# Designing an antibody Fv against 4a-hydroxytetrahydrobiopterin dehydratase

The target is 4a-hydroxytetrahydrobiopterin dehydratase from Spirochaetota.

Target sequence: MKENNLSTKTCKPCEGTEKPLGKIEVTNFFNSLEGWVLTNEETLLYREYKMKNFMEAIDFINMIAKIAEEQGHHPDLHLINYKFLKIELSTHTIGGLSQNDFIMAAKINEIL

Starting Fv, numbered sequentially along each chain: VH: QVQLQQSGPDVVRPGVSVKISCKGSGYTFTDYLMHWVKQSHAKSLEWIGVIDTDDGKTKYNQKFKGKAAITVDKSSSTAYLELARLTSEDSAIYYCASRKLFNAMQYWGQGTSVTVSS VL: DIVLTQSPATLSVTPGDSVSLSCRASQTILFLVHWYQQKSHESPRLLIKYADKRESGIPSRFSGSGSGTDFTLSINSVETEDFGMYFCQQSYGKTWTFGAGTKLELK

Nothing here is measured in a laboratory: all structures are computed, and each effect is judged from the predicted interface.

## Heavy CDR3 and light CDR2

Design 1 makes the mutation heavy N103S in CDR3, and predicted affinity is essentially unchanged. Neither asparagine nor the smaller serine holds a steady contact with the target, so there appears to be little to gain or lose in the exchange. The starting Fv remains the best design so far.

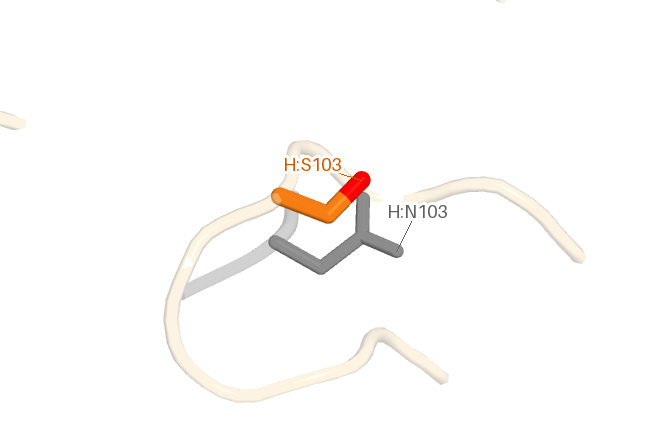
Heavy N103S, with the old side chain in gray and the new in orange; target residues, blue in close-ups, are too distant to appear here. In every panel, a dashed line is a polar contact in that particular model; the description keeps to bonds found in a majority of the models.

Design 2 combines heavy F102Y in CDR3 with light K53I in CDR2. Predicted affinity decreases sharply, and the pair is discarded. In the starting Fv, heavy Phe102 lies against target Met51, Glu56, Asp59, Phe60, Met63 and Leu112, a largely hydrophobic patch, while light Lys53 has no lasting contact. The mutant cannot be placed on the target reliably, so there are no new contacts to interpret, and neither mutation can be blamed alone.

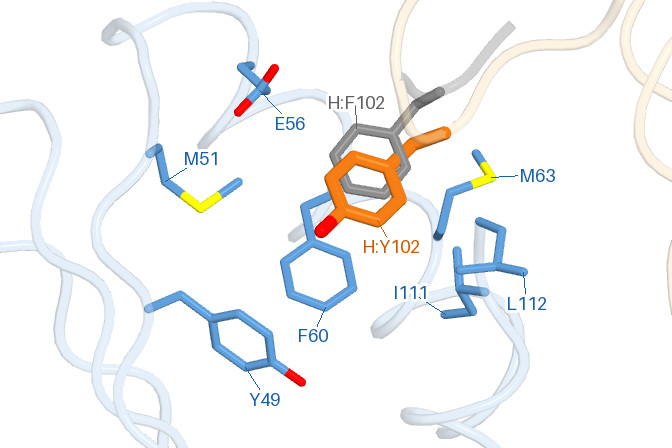
Heavy F102Y among target residues including Met51, Glu56, Phe60, Met63 and Leu112.

Design 3 pairs heavy L101K in CDR3 with light K53I, and predicted affinity increases. Heavy Leu101 rests on target Glu56 and Leu112; the lysine keeps only Glu56, bringing a positive charge near that acid. Light Ile53 just grazes target Met63.

The surroundings also adjust. The salt bridge to target Lys52 passes from heavy Asp52 to heavy Asp54. Heavy Phe102 trades target Met63 for Ile111 and forms a hydrogen bond between its backbone and that of target Leu112, while light Leu30 loses target Ile67. The benefit cannot be assigned to one mutation, and both are carried forward.

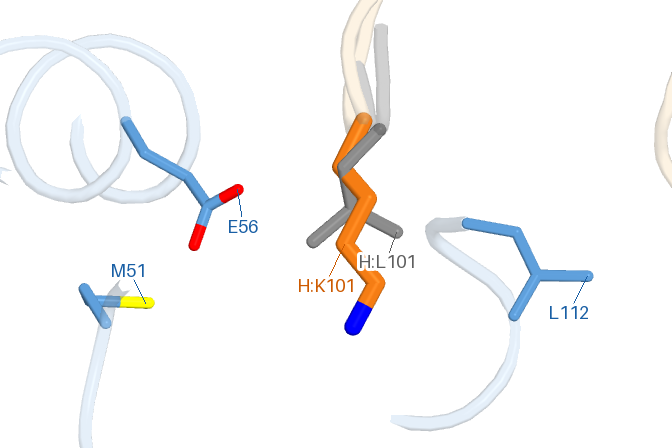
Heavy L101K with target Met51, Glu56 and Leu112.

With heavy K100S, design 4 shows a decrease in predicted affinity. Heavy Lys100 has no steady partner on the target, and the serine only brushes target Asp59. Although heavy Asp31 gains a hydrogen bond to target Asn53, heavy Phe102 loses its contact with target Ile111 and its backbone bond to Leu112, and light Thr28 leaves target Thr8. The lysine, which is retained, may help indirectly by shaping the loop.

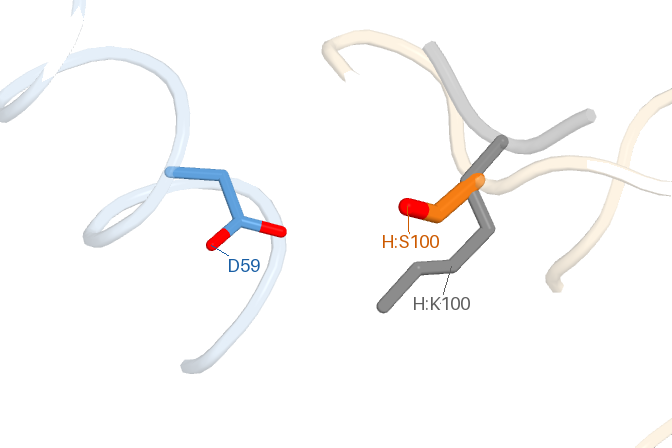
Heavy K100S beside target Asp59.

Design 5 introduces heavy N103T, which decreases predicted affinity and is dropped. In the best design so far, heavy Asn103 makes glancing contact with target Leu112. Threonine gives this up, and light Phe31 separates from target Glu70. These small changes explain little, though a side chain that branches next to the backbone may suit this loop less well.

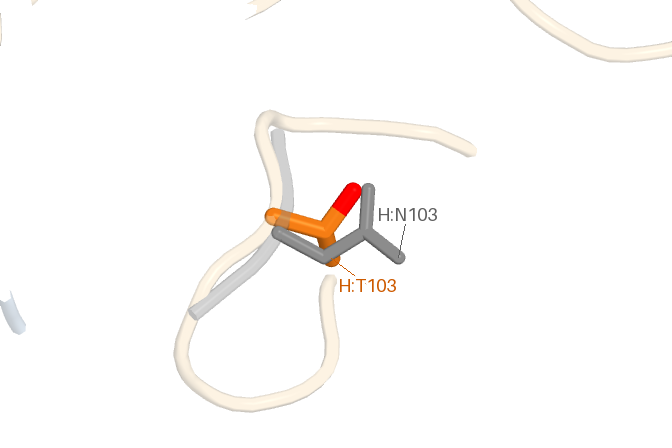
Heavy N103T, with no target residue near enough to draw.

## The CDR1 loops

In design 6, light F31E decreases predicted affinity. Light Phe31 covers target Lys66, Ile67 and Glu70 on one face of a helix, whereas glutamate scarcely reaches Lys66. The Fv shifts, gaining heavy chain contacts with target Met63 and Leu112 but losing light chain contacts with target Thr8 and Lys107, along with the salt bridge from light Asp52 to target Lys66.

An acid might seem a natural partner for that lysine. However, it removes a broad nonpolar surface and may be repelled by target Glu70. The phenylalanine stays.

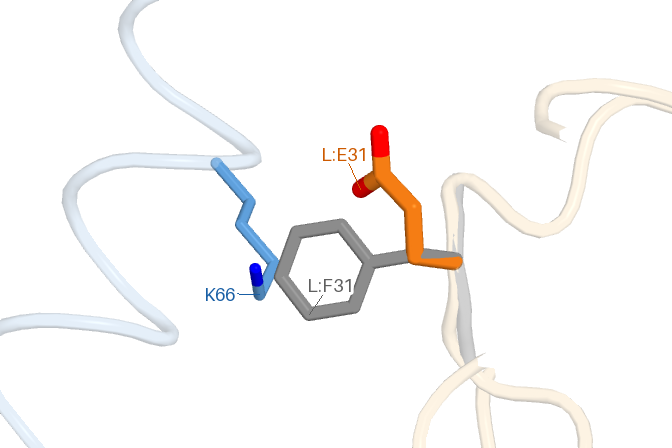
Light F31E near target Lys66, with the old binder laid onto the new pose.

Design 7 carries light T28V, and predicted affinity increases. Both side chains sit against target Thr8. Valine has nearly the shape of threonine, with a methyl group in place of the hydroxyl, so the gain plausibly comes from making an existing contact more hydrophobic. This becomes the best design so far.

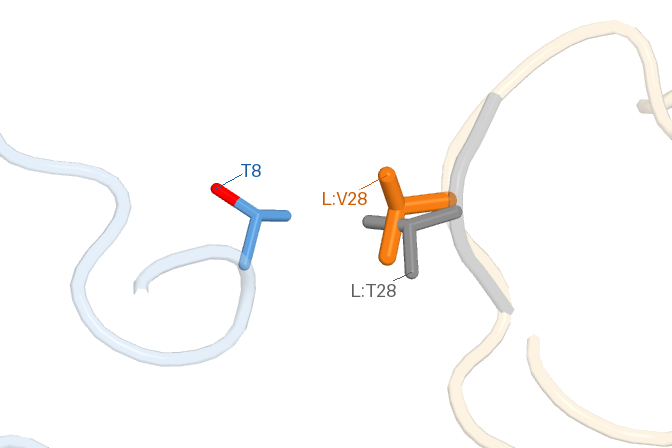
Light T28V next to target Thr8.

Design 8 alters both CDR1 loops, with heavy D31F and light F31R, and the result is a large decrease in predicted affinity. Before mutation, heavy Asp31 skims target Lys52 and Asn53, and light Phe31 lies on target Lys66, Ile67 and Glu70. Afterward, no dependable binding arrangement emerges. Removing an acid near one lysine could be costly, as could replacing a ring with a positive charge near the other, but the effects cannot be separated. Neither mutation is kept.

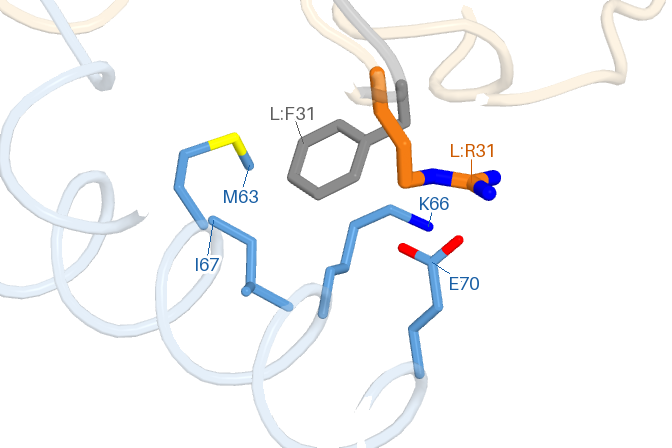
Light F31R with target Met63, Lys66, Ile67 and Glu70.

## Heavy position 102 and light position 31

Design 9 makes heavy F102L, and predicted affinity decreases steeply. Leucine reaches most of the same target residues as phenylalanine, losing Met51 and adding Met63. Heavy Asp31 gains a salt bridge to target Lys52, but heavy Lys101 parts from target Glu56 and light Phe31 from target Glu70. Hydrophobicity alone seems insufficient here: a flat ring probably fills the site in a way that a smaller, branched side chain cannot. The mutation is set aside.

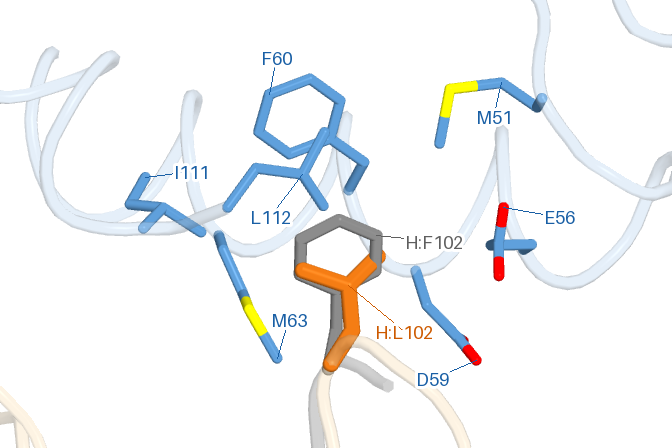
Heavy F102L amid target Met51, Glu56, Asp59, Phe60, Met63, Ile111 and Leu112.

Design 10 applies light F31E to the Fv that now contains light Val28. Predicted affinity decreases greatly, leaving design 7 as the best design so far. Without the ring that covers target Lys66, Ile67 and Glu70, the position of the Fv is too uncertain for contacts to be read. The direction agrees with design 6, strengthening the inference that this helix face prefers a nonpolar partner to an acid.

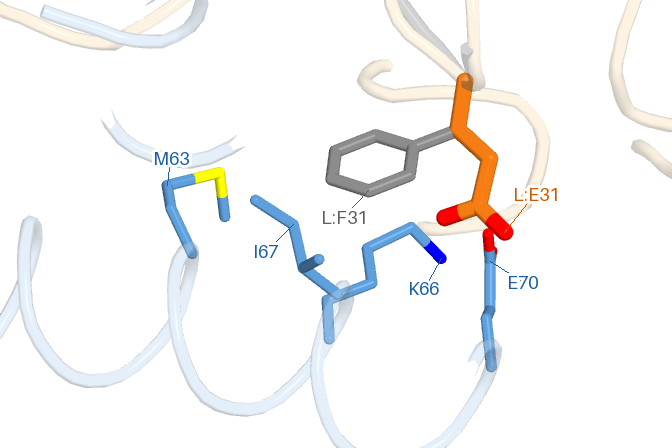
Light F31E laid onto the earlier design's pose, with target Met63, Lys66, Ile67 and Glu70.

Heavy F102Y is the sole mutation in design 11, where predicted affinity increases. Tyrosine preserves the ring's contacts with target Met51, Glu56, Asp59, Phe60, Ile111 and Leu112, and the backbone hydrogen bond to Leu112 seen in design 3 is present again. Heavy Asn103 also gains a hydrogen bond to target Asp59, and light Phe31 reaches target Ile111. The new hydroxyl has no evident bonding partner, so the benefit may lie in how the loop settles.

The tyrosine is carried forward. This Fv differs from design 2 only by heavy L101K and light T28V, which shows how strongly an outcome can depend on the rest of the sequence.

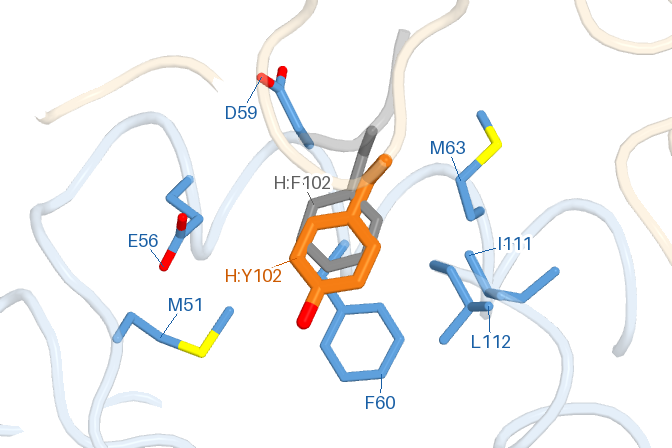
Heavy F102Y with target Met51, Glu56, Asp59, Phe60, Met63, Ile111 and Leu112.

## The light chain around target Glu110

Design 12 places Y92F in light CDR3, and predicted affinity holds about level. Light Tyr92 forms a hydrogen bond with target Ser7 and leans on Glu110. Phenylalanine loses the bond but keeps target Glu110 and adds Thr8, perhaps an even trade. Design 11 remains the best design so far.

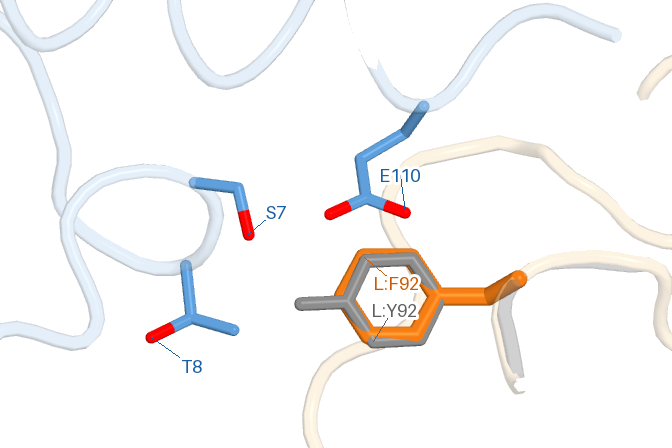
Light Y92F with target Ser7, Thr8 and Glu110.

For design 13, with L30M in light CDR1, predicted affinity increases. Light Leu30 contacts only target Lys107, whereas methionine spans target Ile67, Lys107 and Glu110. Its longer, unbranched side chain can probably thread between the isoleucine and the nonpolar stems of the two charged residues, bridging two helices. The mutation joins the best design so far.

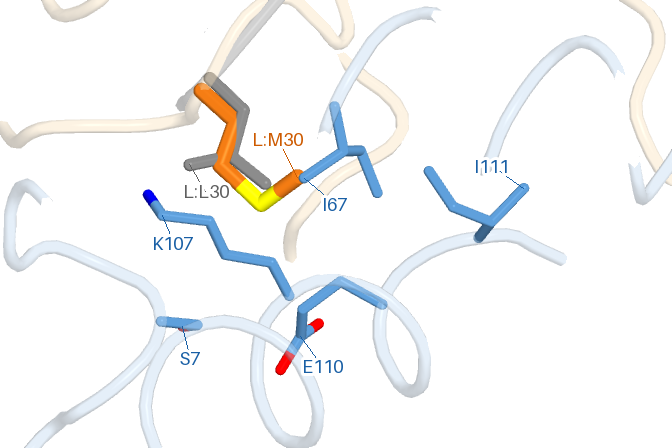
Light L30M among target Ser7, Ile67, Lys107, Glu110 and Ile111.

Design 14 changes the same position with light M30F, and predicted affinity decreases by a wide margin. The ring retains target Lys107 and Glu110 but misses Ile67. Elsewhere, light Tyr92 picks up target Thr8, and heavy Asp31 loses target Lys52. Leucine also lacks the Ile67 contact in design 11, so that loss may be only part of the cause; a rigid ring may simply be too wide for the space. Methionine is retained.

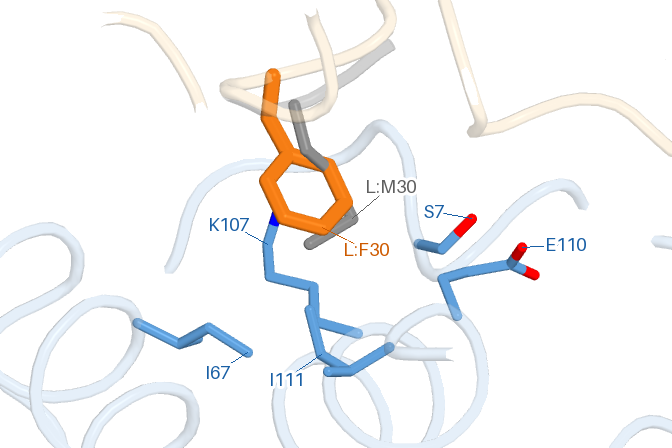
Light M30F among target Ser7, Ile67, Lys107, Glu110 and Ile111.

Design 15 tests light Y92F with light Met30 in place, and predicted affinity shows no clear change. The hydrogen bond to target Ser7 gives way to packing against Ser7 and Thr8, while the Glu110 contact persists. As in design 12, the hydroxyl appears dispensable, but removing it brings no advantage and the tyrosine stays.

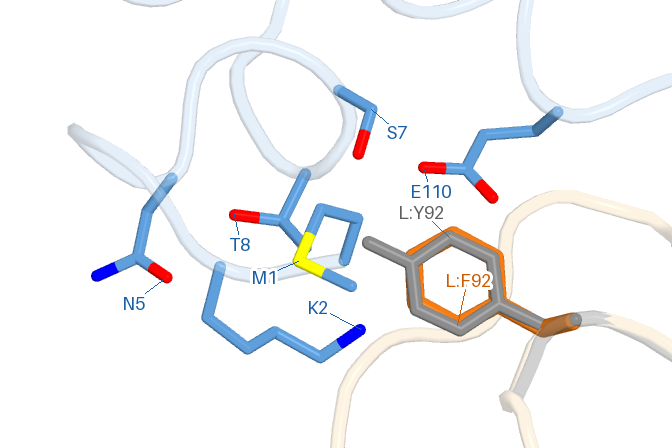
Light Y92F with target residues including Asn5, Ser7, Thr8 and Glu110.

Light Y92R, in design 16, decreases predicted affinity and is not adopted. Arginine keeps the hydrogen bond to target Ser7 and the packing against Glu110, and it even adds a salt bridge to that glutamate. Light Met30, however, loses target Ile67. A salt bridge may repay little of the cost of stripping water from its charges, and an aromatic ring may better support the neighboring packing.

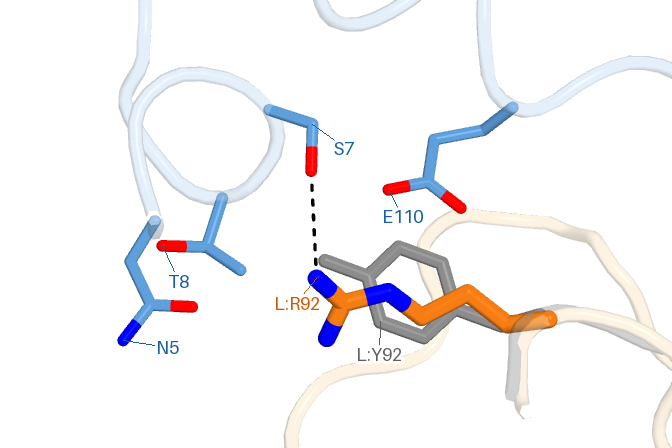
Light Y92R with target Asn5, Ser7, Thr8 and Glu110.

## The interface as a whole

The best design overall is design 13, which carries heavy L101K and F102Y together with light T28V, L30M and K53I. Its predicted affinity is far above that of the starting Fv, and its interface is modelled with confidence.

Final sequence: VH: QVQLQQSGPDVVRPGVSVKISCKGSGYTFTDYLMHWVKQSHAKSLEWIGVIDTDDGKTKYNQKFKGKAAITVDKSSSTAYLELARLTSEDSAIYYCASRKKYNAMQYWGQGTSVTVSS VL: DIVLTQSPATLSVTPGDSVSLSCRASQVIMFLVHWYQQKSHESPRLLIKYADIRESGIPSRFSGSGSGTDFTLSINSVETEDFGMYFCQQSYGKTWTFGAGTKLELK

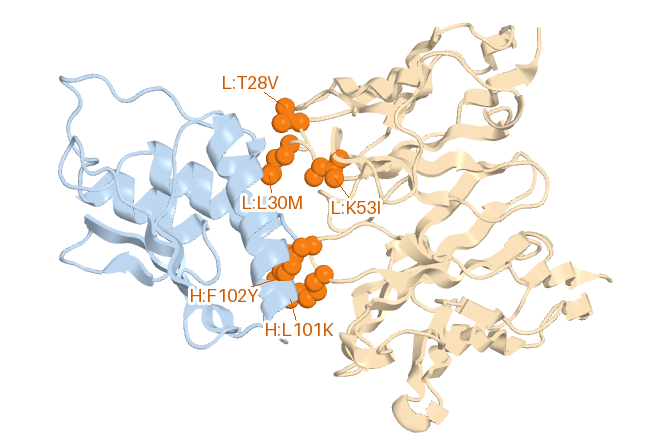
The final complex, with the target in pale blue, the binder in pale orange and side chains that differ from the start as orange spheres.

The predictions favor an aromatic ring at heavy 102, preferably tyrosine in this background, against target Met51, Phe60, Ile111 and Leu112. On the light chain they favor phenylalanine at 31 over target Lys66 and Ile67, flexible methionine at 30 between target Ile67, Lys107 and Glu110, and small, nonpolar valine at 28 against target Thr8. Light 92 accepts either tyrosine or phenylalanine.

Polar contacts complete the modelled interface, including salt bridges from heavy Asp54 to target Lys52 and from light Asp52 to target Lys66, though neither is probed by mutation. Heavy Lys101 and light Ile53 are supported only as a pair.

The predictions disfavor leucine at heavy 102, phenylalanine at light 30, and trading a ring for a charge, as with glutamate at light 31 or arginine at light 92. They also favor keeping heavy Lys100 over serine and heavy Asn103 over threonine, even though these loop residues make little direct contact with the target.